# Fitting a minibinder to a RiboL-PSP-HEPN protein

Our target was a bacterial RiboL-PSP-HEPN domain-containing protein, possibly just one domain of it, and we began with an 86-residue minibinder. Nothing here was measured: the structures and the effects on binding are all computational predictions.

Target: MDGPWSEGPKELLQHAVDHIAHDDDFDRRIAMISVDNAVELMIKTYLGLPRRKGKGGKPSRKQLEEASNSFPILLDLLEEFAGEKLTGVSLDEIEWYHRIRNQLYHSGNGITVEIARVQTYLSLAKTLFQNLFNVELSLISESQIQKKLGIFLGKWGIFEHELIGRAKSLNLPDHRPGALIFYKAEQPIKELWQETKNFRNIAVHKLEALEAKDFDQPIANIDKLREIATNYV

Starting binder: GDDDDDDEEEITKIFVKTYASQLEDGAKDIGRAAKDAQKAMMALMDDPGDKEKQKAAKNALHFLIGLIDLFQLILKLFKKEAALLE

Folding the sequences together gives this model.
Amino acid sequence: MDGPWSEGPKELLQHAVDHIAHDDDFDRRIAMISVDNAVELMIKTYLGLPRRKGKGGKPSRKQLEEASNSFPILLDLLEEFAGEKLTGVSLDEIEWYHRIRNQLYHSGNGITVEIARVQTYLSLAKTLFQNLFNVELSLISESQIQKKLGIFLGKWGIFEHELIGRAKSLNLPDHRPGALIFYKAEQPIKELWQETKNFRNIAVHKLEALEAKDFDQPIANIDKLREIATNYV
Amino acid sequence: GDDDDDDEEEITKIFVKTYASQLEDGAKDIGRAAKDAQKAMMALMDDPGDKEKQKAAKNALHFLIGLIDLFQLILKLFKKEAALLE
Repeated sequence: MDGPWSEGPKELLQHAVDHIAHDDDFDRRIAMISVDNAVELMIKTYLGLPRRKGKGGKPSRKQLEEASNSFPILLDLLEEFAGEKLTGVSLDEIEWYHRIRNQLYHSGNGITVEIARVQTYLSLAKTLFQNLFNVELSLISESQIQKKLGIFLGKWGIFEHELIGRAKSLNLPDHRPGALIFYKAEQPIKELWQETKNFRNIAVHKLEALEAKDFDQPIANIDKLREIATNYV
Repeated sequence: GDDDDDDEEEITKIFVKTYASQLEDGAKDIGRAAKDAQKAMMALMDDPGDKEKQKAAKNALHFLIGLIDLFQLILKLFKKEAALLE
């Protein structure tokens, strides 16, 4: 059931894109707040959905109330009840961007946010949105680098999901599925895995070091790694 | 079914509560931003030719306006969901 539940988060993400397009200092600050509001809303909405939308239980009313006042507790709750939906997205990264958003109010004339931070948080939020609601999200007037980051994170998330499933089918621990699955791979394949993982870390933490064209090879590399991982099954 | 109607109402209540919380936070943010804008304007009045103070005052006012605009968007979303509970 992905109808009206997703419209509010989508409107908040679109509002952020609209501000990013203007690219003034205050626009970047507003965009960060709108993204963060969307993230909170989509998580709370998902955790409140009926059991029929997912396997396993949903949080008690008491758990949801406790989480309503603490973003870290909300993220812990999401991991507990929906960890399988978090592939391609790190909760530590989301919490880090949430803390950046909180700092925007402590100095009206001191703290700014770089466009790369806003673009990265938006892409993480878009990826989380798509994972939680099982829909493809299209936002109007995204920048080229924003679109490429979104494609990369989305493909990375699918890849992680497949690796977790494969680790489980092999009775392996699933907390580091890529490292465990590619352990026996030939050196060029291990290097491809490590290079692509390192690129993901750069893309999420240092997007300002990249251009949109830098994403083309890593996106293709994910496809190669997925094919290789299928052959190891 | 009756179970489906109860689920939709529960989810709508979650939306309403979340938007209400975001509106409360937004109001606090607007209040802080208004005070920051006042301070930036007072600093500029003391030194009107200072380009950094001019930029700071402009940014503080535009940030305040942006926060009000975001608050109005969240209020629109809140009203839409709250109407479903009537």

The binder laid two helices against the target. Helix 1 ran from the target's Pro50, past Leu41 and Asn37, to Tyr105. Helix 2 covered the target's Phe26, Ile30 and Ile33, then continued past His15 to Glu11 and Glu7. Each round mutated the best design so far, which we'll call the parent sequence, and was compared with it. Mutations always refer to the binder.

## Helix 2 and the middle of the interface

Round 1 combined H62R and L84E. His62 lay against the target's Phe26, while Leu84 had no lasting contact. Under this variant, binding was predicted to be disfavoured, and the parent stayed. Arg62 kept Phe26 and added a salt bridge to the target's Asp24, and Glu84 remained unengaged. The contacts don't explain the decline, but a new salt bridge evidently guaranteed nothing.

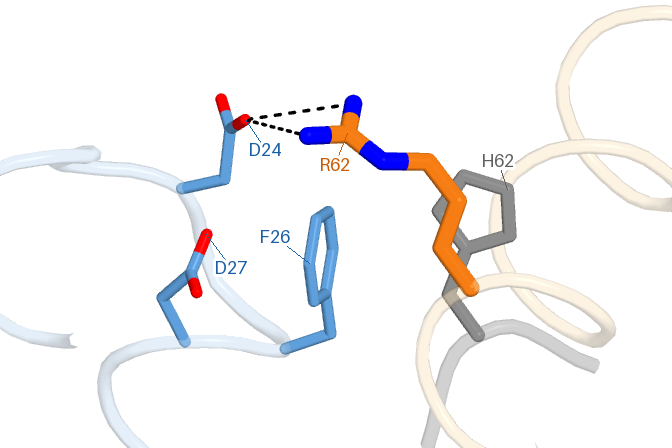
H62R near the target's Asp24, Phe26 and Asp27, with the old side chain gray, the new one orange and target residues blue. Throughout, dashed lines are the polar contacts of just the one model drawn; some don't hold up in repeat predictions, and the text doesn't count them.

Round 2 brought H62T, F63Y, L70I and K80S. On the target, His62 touched Phe26; Phe63 touched Arg29, Ile30 and Ile33; Leu70 touched Ile33 and Ser34; and Lys80 paired with Glu7. Checked in silico, this looked like a large downgrade. Thr62 and Ser80 lost their partners, Tyr63 shifted from Ile33 toward Phe26, and Ile70 traded Ser34 for His15 and Ile30. Disturbed hydrophobic packing was a plausible cause, though no single mutation could be blamed.

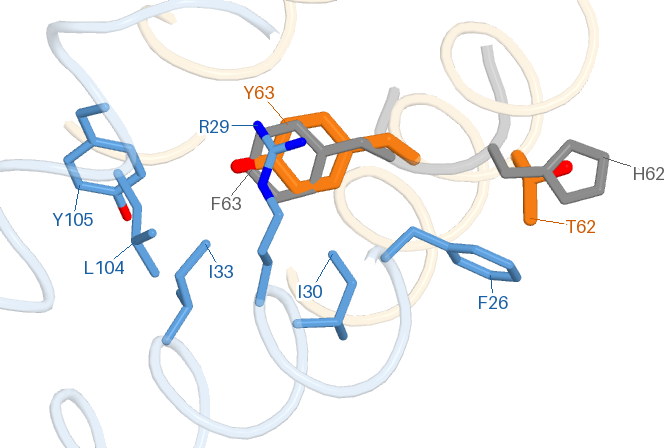
F63Y and H62T with the target's Phe26, Arg29, Ile30 and Ile33.

Round 3 paired Q22K with F63Q. Gln22 hydrogen-bonded to the target's Asn37 backbone and Glu40, and Phe63 covered the Ile30 patch. Predicted affinity fell far below the parent's. Lys22 formed a salt bridge with Glu40 but sat near the target's positively charged Arg101, and Gln63 touched only Phe26. Charge repulsion, the uncovered isoleucines or both may have been responsible.

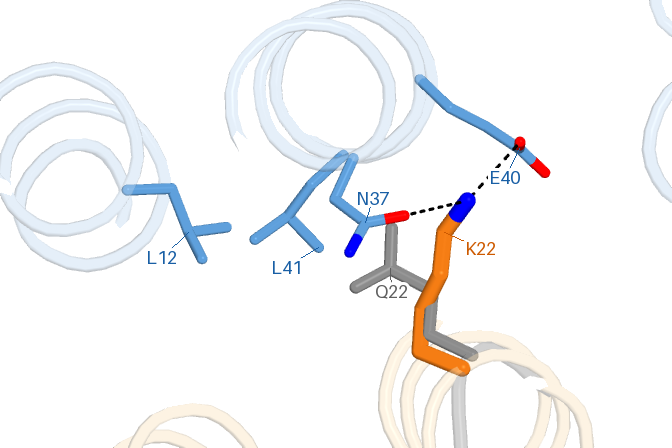
Q22K with the target's Asn37, Glu40 and Leu41.

Round 4 tried L77R alone, replacing a leucine that rested on the target's Gly8 and Leu12. The computed verdict was probably a neutral change, so we kept the parent. Arg77 formed a salt bridge with the target's Glu11, while the binder's Lys76 lost its own. One positive partner seemed simply to have replaced another.

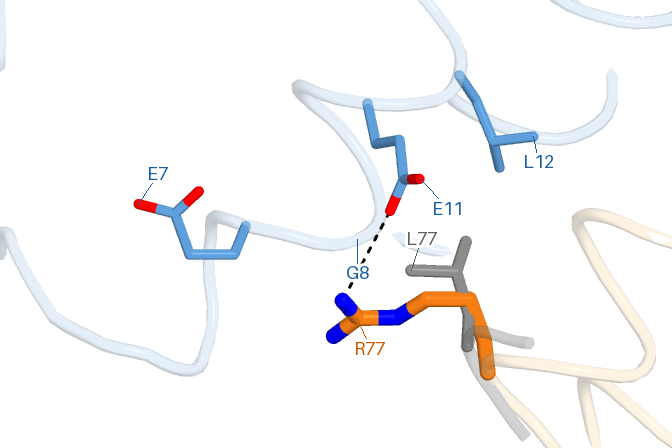
L77R with the target's Glu7, Gly8, Glu11 and Leu12.

Round 5 made L67M and L73V, where the leucines touched the target's Ile30 and His15, respectively. Carrying these, the binder was expected to attach less firmly. Met67 moved over to Ile33, and Val73 still reached His15. Perhaps flexible methionine or shorter valine fitted less snugly than leucine.

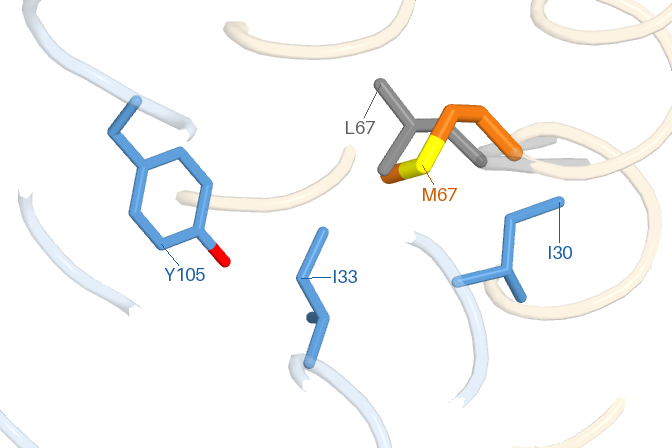
L67M with the target's Ile30, Ile33 and Tyr105.

## The two ends of helix 1

Round 6 introduced E10Y and R32K. Glu10 only grazed the target's Lys58, and Arg32 leaned on its Tyr105. The prediction favoured this variant, which became the parent sequence. Tyr10 settled against the target's Gly48 and Arg61, while Lys32 kept Tyr105. The binder's Asp6 and Asp7 also gained salt bridges to Arg61. A broad ring can stack against arginine, making Tyr10 an appealing explanation, but the mutations were never separated.

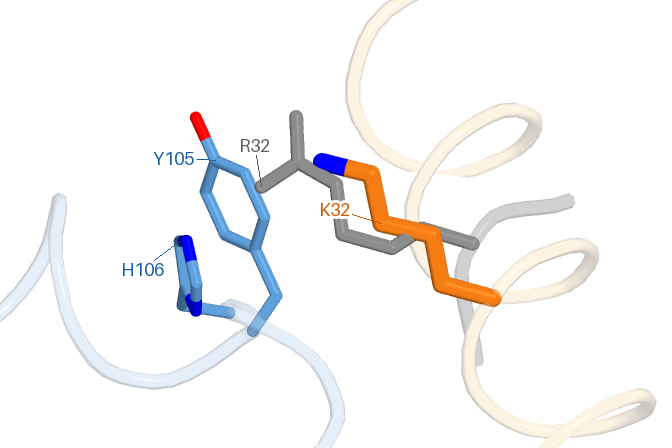
R32K with the target's Tyr105 and His106.

Round 7 tested D6E, lengthening the aspartate now paired with the target's Arg61. In silico, it looked like a wash, and Asp6 stayed. Glu6 hardly reached Arg61, and the binder's Asp7 lost its bridge as well. These probably exposed charge pairs seemed to contribute little.

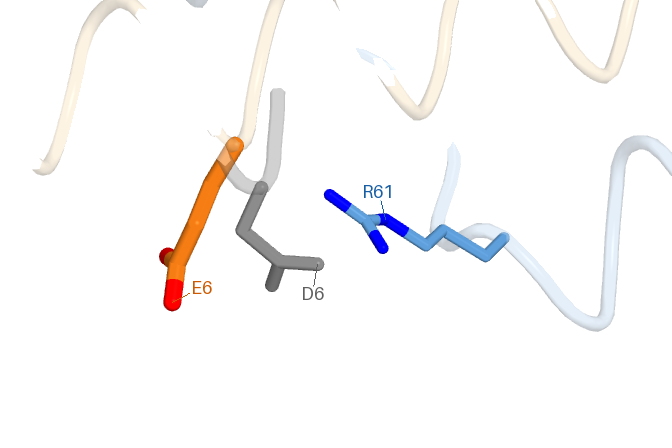
D6E with the target's Arg61.

## Along helix 2

Round 8 made H62G, removing the side chain that lay on the target's Phe26. Predicted affinity improved, and this became the parent sequence. Gly62 only brushed Phe26, but the binder's Lys58 gained a salt bridge to the target's Asp24. Glycine usually destabilizes a helix, yet here the extra room may have let the surfaces settle together.

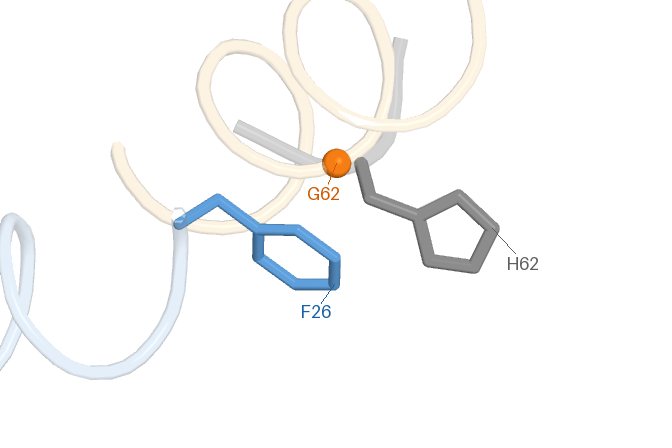
H62G with the target's Phe26.

Round 9 combined T12I with L77R. Thr12 had no stable target contact, and Leu77 sat on the target's Gly8 and Leu12. The change was computed to be roughly neutral and was not kept. Ile12 found no partner, and Arg77 again took the target's Glu11 from the binder's Lys76, apparently another even exchange.

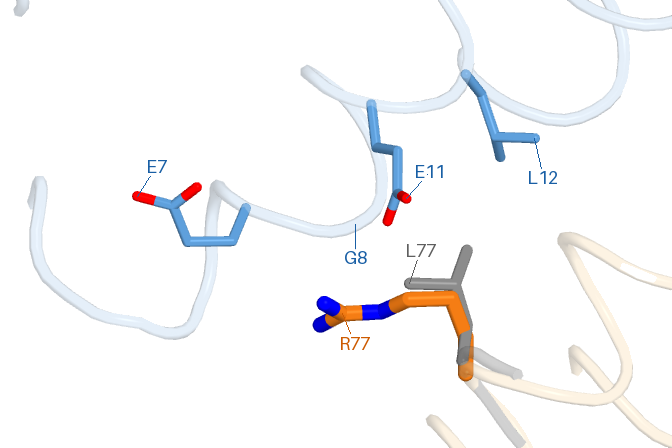
L77R with the target's Glu7, Gly8, Glu11 and Leu12.

Round 10 brought D6E, G62A, L73A and K76R. Asp6 and Lys76 paired with the target's Arg61 and Glu11, respectively, Gly62 skimmed its Phe26, and Leu73 touched its His15. With these mutations, the binder was predicted to hold far less firmly. Arg76 kept its bridge, but Glu6 disengaged and Ala73 scarcely reached His15. Ala62 contacted Phe26, and the bridge from the binder's Lys58 to Asp24 vanished. A gap at 73 and renewed crowding at 62 were both plausible causes.

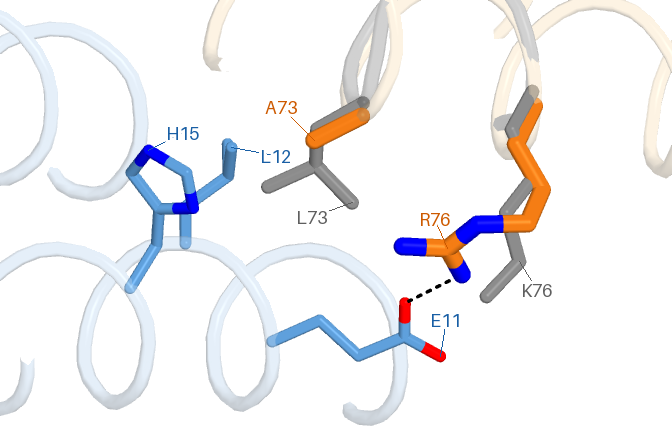
L73A and K76R with the target's Glu11, Leu12 and His15.

## Helix 1 and the Ile30 patch

Round 11 made D7K, D29S, N59D and F63S. On the target, Asp7 touched Pro50 and Arg61, Asp29 hydrogen-bonded to Tyr105, Asn59 grazed Asp25 and Phe26, and Phe63 spanned Phe26, Arg29, Ile30 and Ile33. Binding was predicted to be disfavoured. Lys7 lost the Arg61 bridge, and Ser29 lost its hydrogen bond. Asp59 paired with the target's Arg29 but approached its like-charged Asp25, while Ser63 left the patch for Asn109. The new polar contacts probably could not replace the ring's packing, though the other mutations clouded that reading.

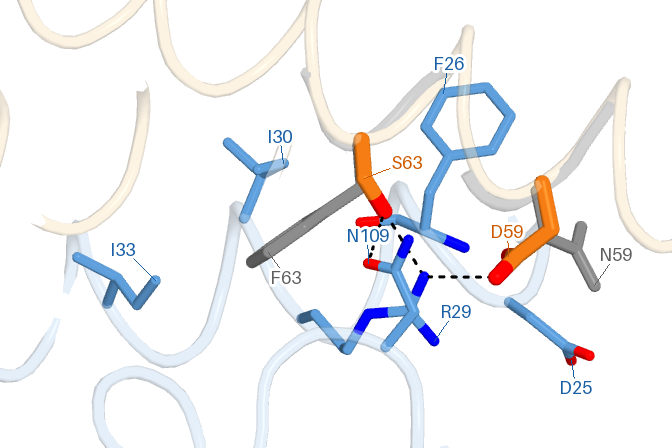
F63S and N59D with the target's Asp25, Phe26, Arg29, Ile30, Ile33 and Asn109.

Round 12 isolated D7E, at the aspartate touching the target's Pro50 and Arg61. Computationally, it made little difference, and the parent stood. Glu7 gave up Pro50 and bridged to both the target's Lys58 and Arg61. Again, charge pairing at this edge seemed to matter little.

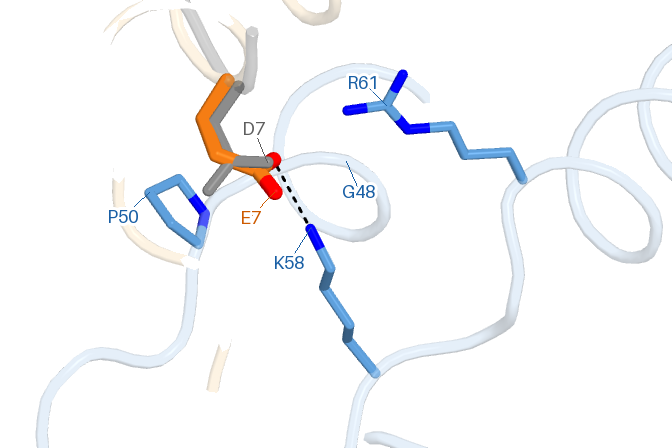
D7E with the target's Gly48, Pro50, Lys58 and Arg61.

Round 13 paired E8D with Q22F. Glu8 just brushed the target's Trp5, and Gln22 hydrogen-bonded to Asn37 and Glu40. Predicted affinity stayed about level, so neither was kept. Asp8 made no lasting contact, while Phe22 lay against the target's Asn37, Glu40 and Leu41. Its packing may have compensated for the lost hydrogen bonds.

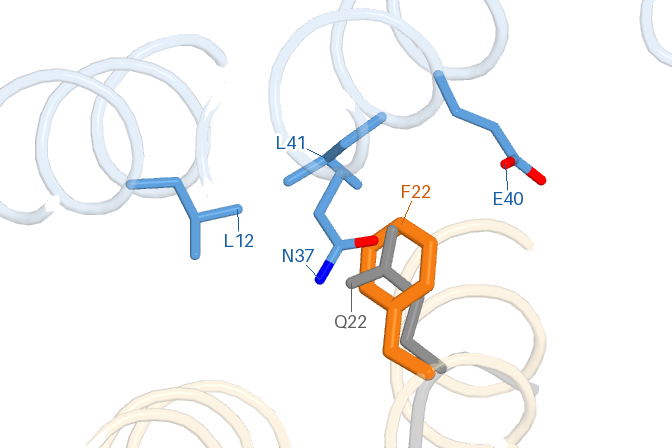
Q22F with the target's Leu12, Asn37, Glu40 and Leu41.

Round 14 combined Y10D, I11D, I14V and L73I. On the target, Tyr10 touched Gly48 and Arg61; Ile11 touched Trp5, Gly48, Leu49 and Pro50; Ile14 touched Lys44; and Leu73 touched His15. The modelling suggested a worse binder. Asp10 paired with Arg61, Val14 shifted to Gly48, and Ile73 kept His15, but Asp11 made only glancing contacts. Putting a charge against that largely nonpolar surface was a likely contributor.

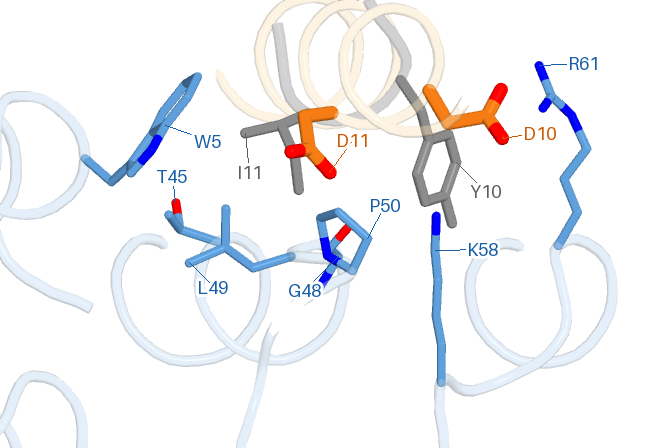
I11D and Y10D with the target's Trp5, Gly48, Leu49, Pro50 and Arg61.

Round 15 made D7E, I14V, A56L and L70V. Asp7 met the target's Pro50 and Arg61, Ile14 met Lys44, Ala56 had no steady partner, and Leu70 met Ile33 and Ser34. This binder was expected to attach much less firmly. Glu7 kept only Pro50, Val14 moved to Gly48, and Leu56 reached Asn109. Val70 lost Ile33 and Ser34 and merely grazed other residues. As in round 2, a side chain branching close to the backbone may have suited position 70 poorly, though neither round isolated it.

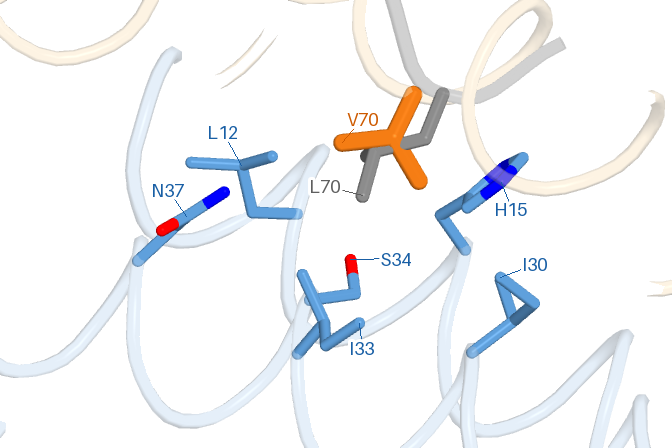
L70V with the target's His15, Ile30, Ile33, Ser34 and Asn37.

## The Glu11 site and helix 1

Round 16 returned to L77R alone, with Leu77 still on the target's Gly8 and Leu12. Binding was predicted to be essentially unaffected, and the parent remained. Arg77 lay against the target's Glu7 and again displaced the binder's Lys76 from Glu11, which probably left little net gain.

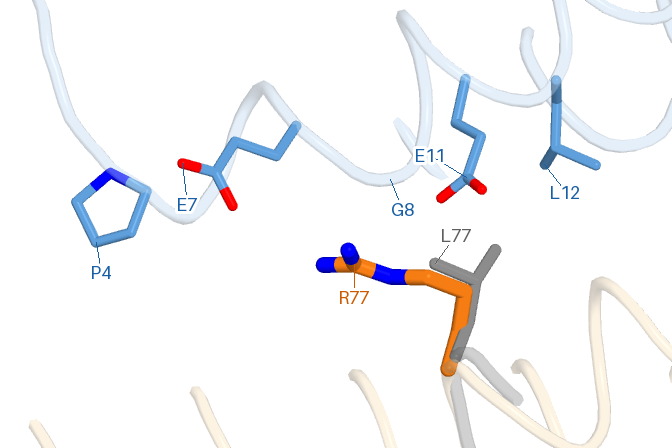
L77R with the target's Pro4, Glu7, Gly8, Glu11 and Leu12.

Round 17 brought D7E, I11L, D29L and L77R. Asp7 touched the target's Pro50 and Arg61, Ile11 sat among Trp5, Gly48, Leu49 and Pro50, Asp29 hydrogen-bonded to Tyr105, and Leu77 touched Gly8 and Leu12. In silico, this looked like an upgrade, and it became the parent sequence. Glu7 kept Pro50, Leu11 lay on Thr45, Gly48 and Leu49, Leu29 rested on Tyr105, and Arg77 paired with Glu11. The binder's Lys32 and Asp36 gained hydrogen bonds to the target's His106 backbone and Asn109, respectively. Since D7E and L77R had each looked neutral alone, the new leucines were the likelier contributors, though neither was tested separately.

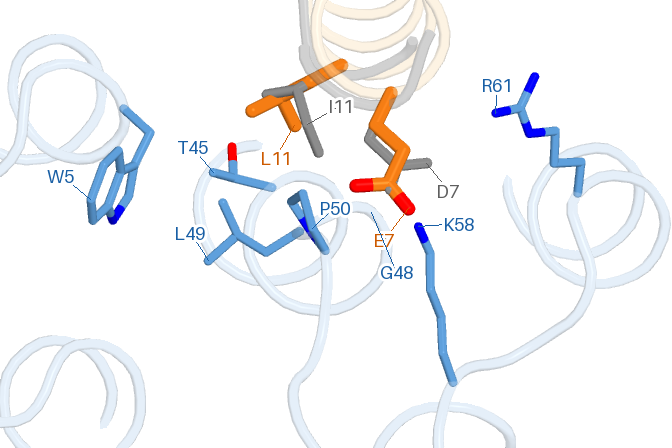
I11L and D7E with the target's Trp5, Thr45, Gly48, Leu49, Pro50 and Arg61.

Round 18 paired E8I with S21K, at positions with no steady target contact. Predicted affinity declined, and the parent stayed. Neither new side chain engaged the target, so the contacts offered no explanation.

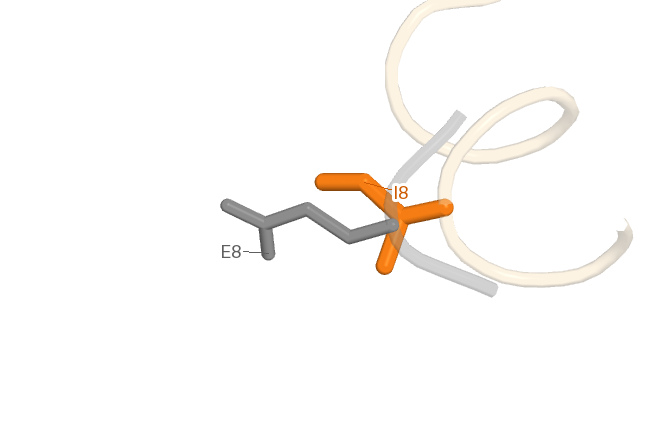
E8I, with no target residue close enough to be drawn.

## The complex as a whole

The best design came from round 17 and carried D7E, E10Y, I11L, D29L, R32K, H62G and L77R. It was predicted to bind far better than the starting design, with a confidently modelled interface.

Final binder: GDDDDDEEEYLTKIFVKTYASQLEDGAKLIGKAAKDAQKAMMALMDDPGDKEKQKAAKNALGFLIGLIDLFQLILKRFKKEAALLE

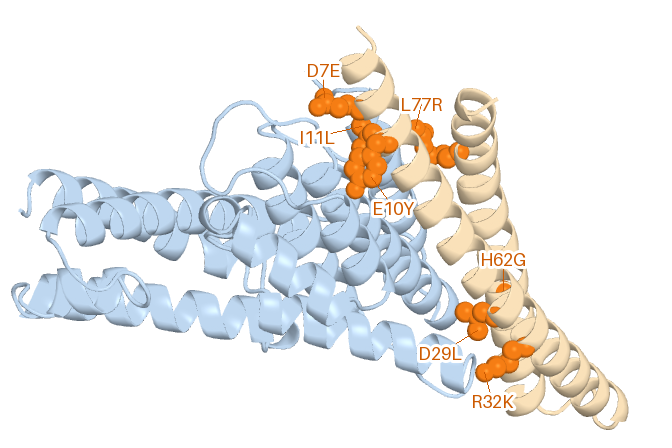
The final complex, with the target pale blue, the binder pale orange and side chains that differ from the start as orange spheres.

So what did the predictions favour for this target? Along helix 2, they favoured a hydrophobic stripe: the binder's Phe63, Leu67 and Leu70 over the target's Ile30 and Ile33, and Leu73 against its His15. Every variant that altered this stripe fared worse, although always with several mutations at once. The only gain from a single mutation was glycine at 62, suggesting that the target's Phe26 needed room.

Along helix 1, they favoured tyrosine at 10 beside the target's Arg61, a nonpolar residue at 11 beside Leu49, and leucine at 29 on Tyr105, each supported only in combination. The binder's Phe15, Thr18 and Tyr19 covered the target's Thr45 and Leu41 region but were never varied. Position 22 appeared to accept glutamine or phenylalanine, and the target's Glu11 was served about equally by the binder's Lys76 or Arg77.

The predictions argued against polar or smaller residues in the hydrophobic patches, added bulk at 62, and possibly like charges near the target's Arg101 or Asp25. Rearranging salt bridges at the edges did little on its own.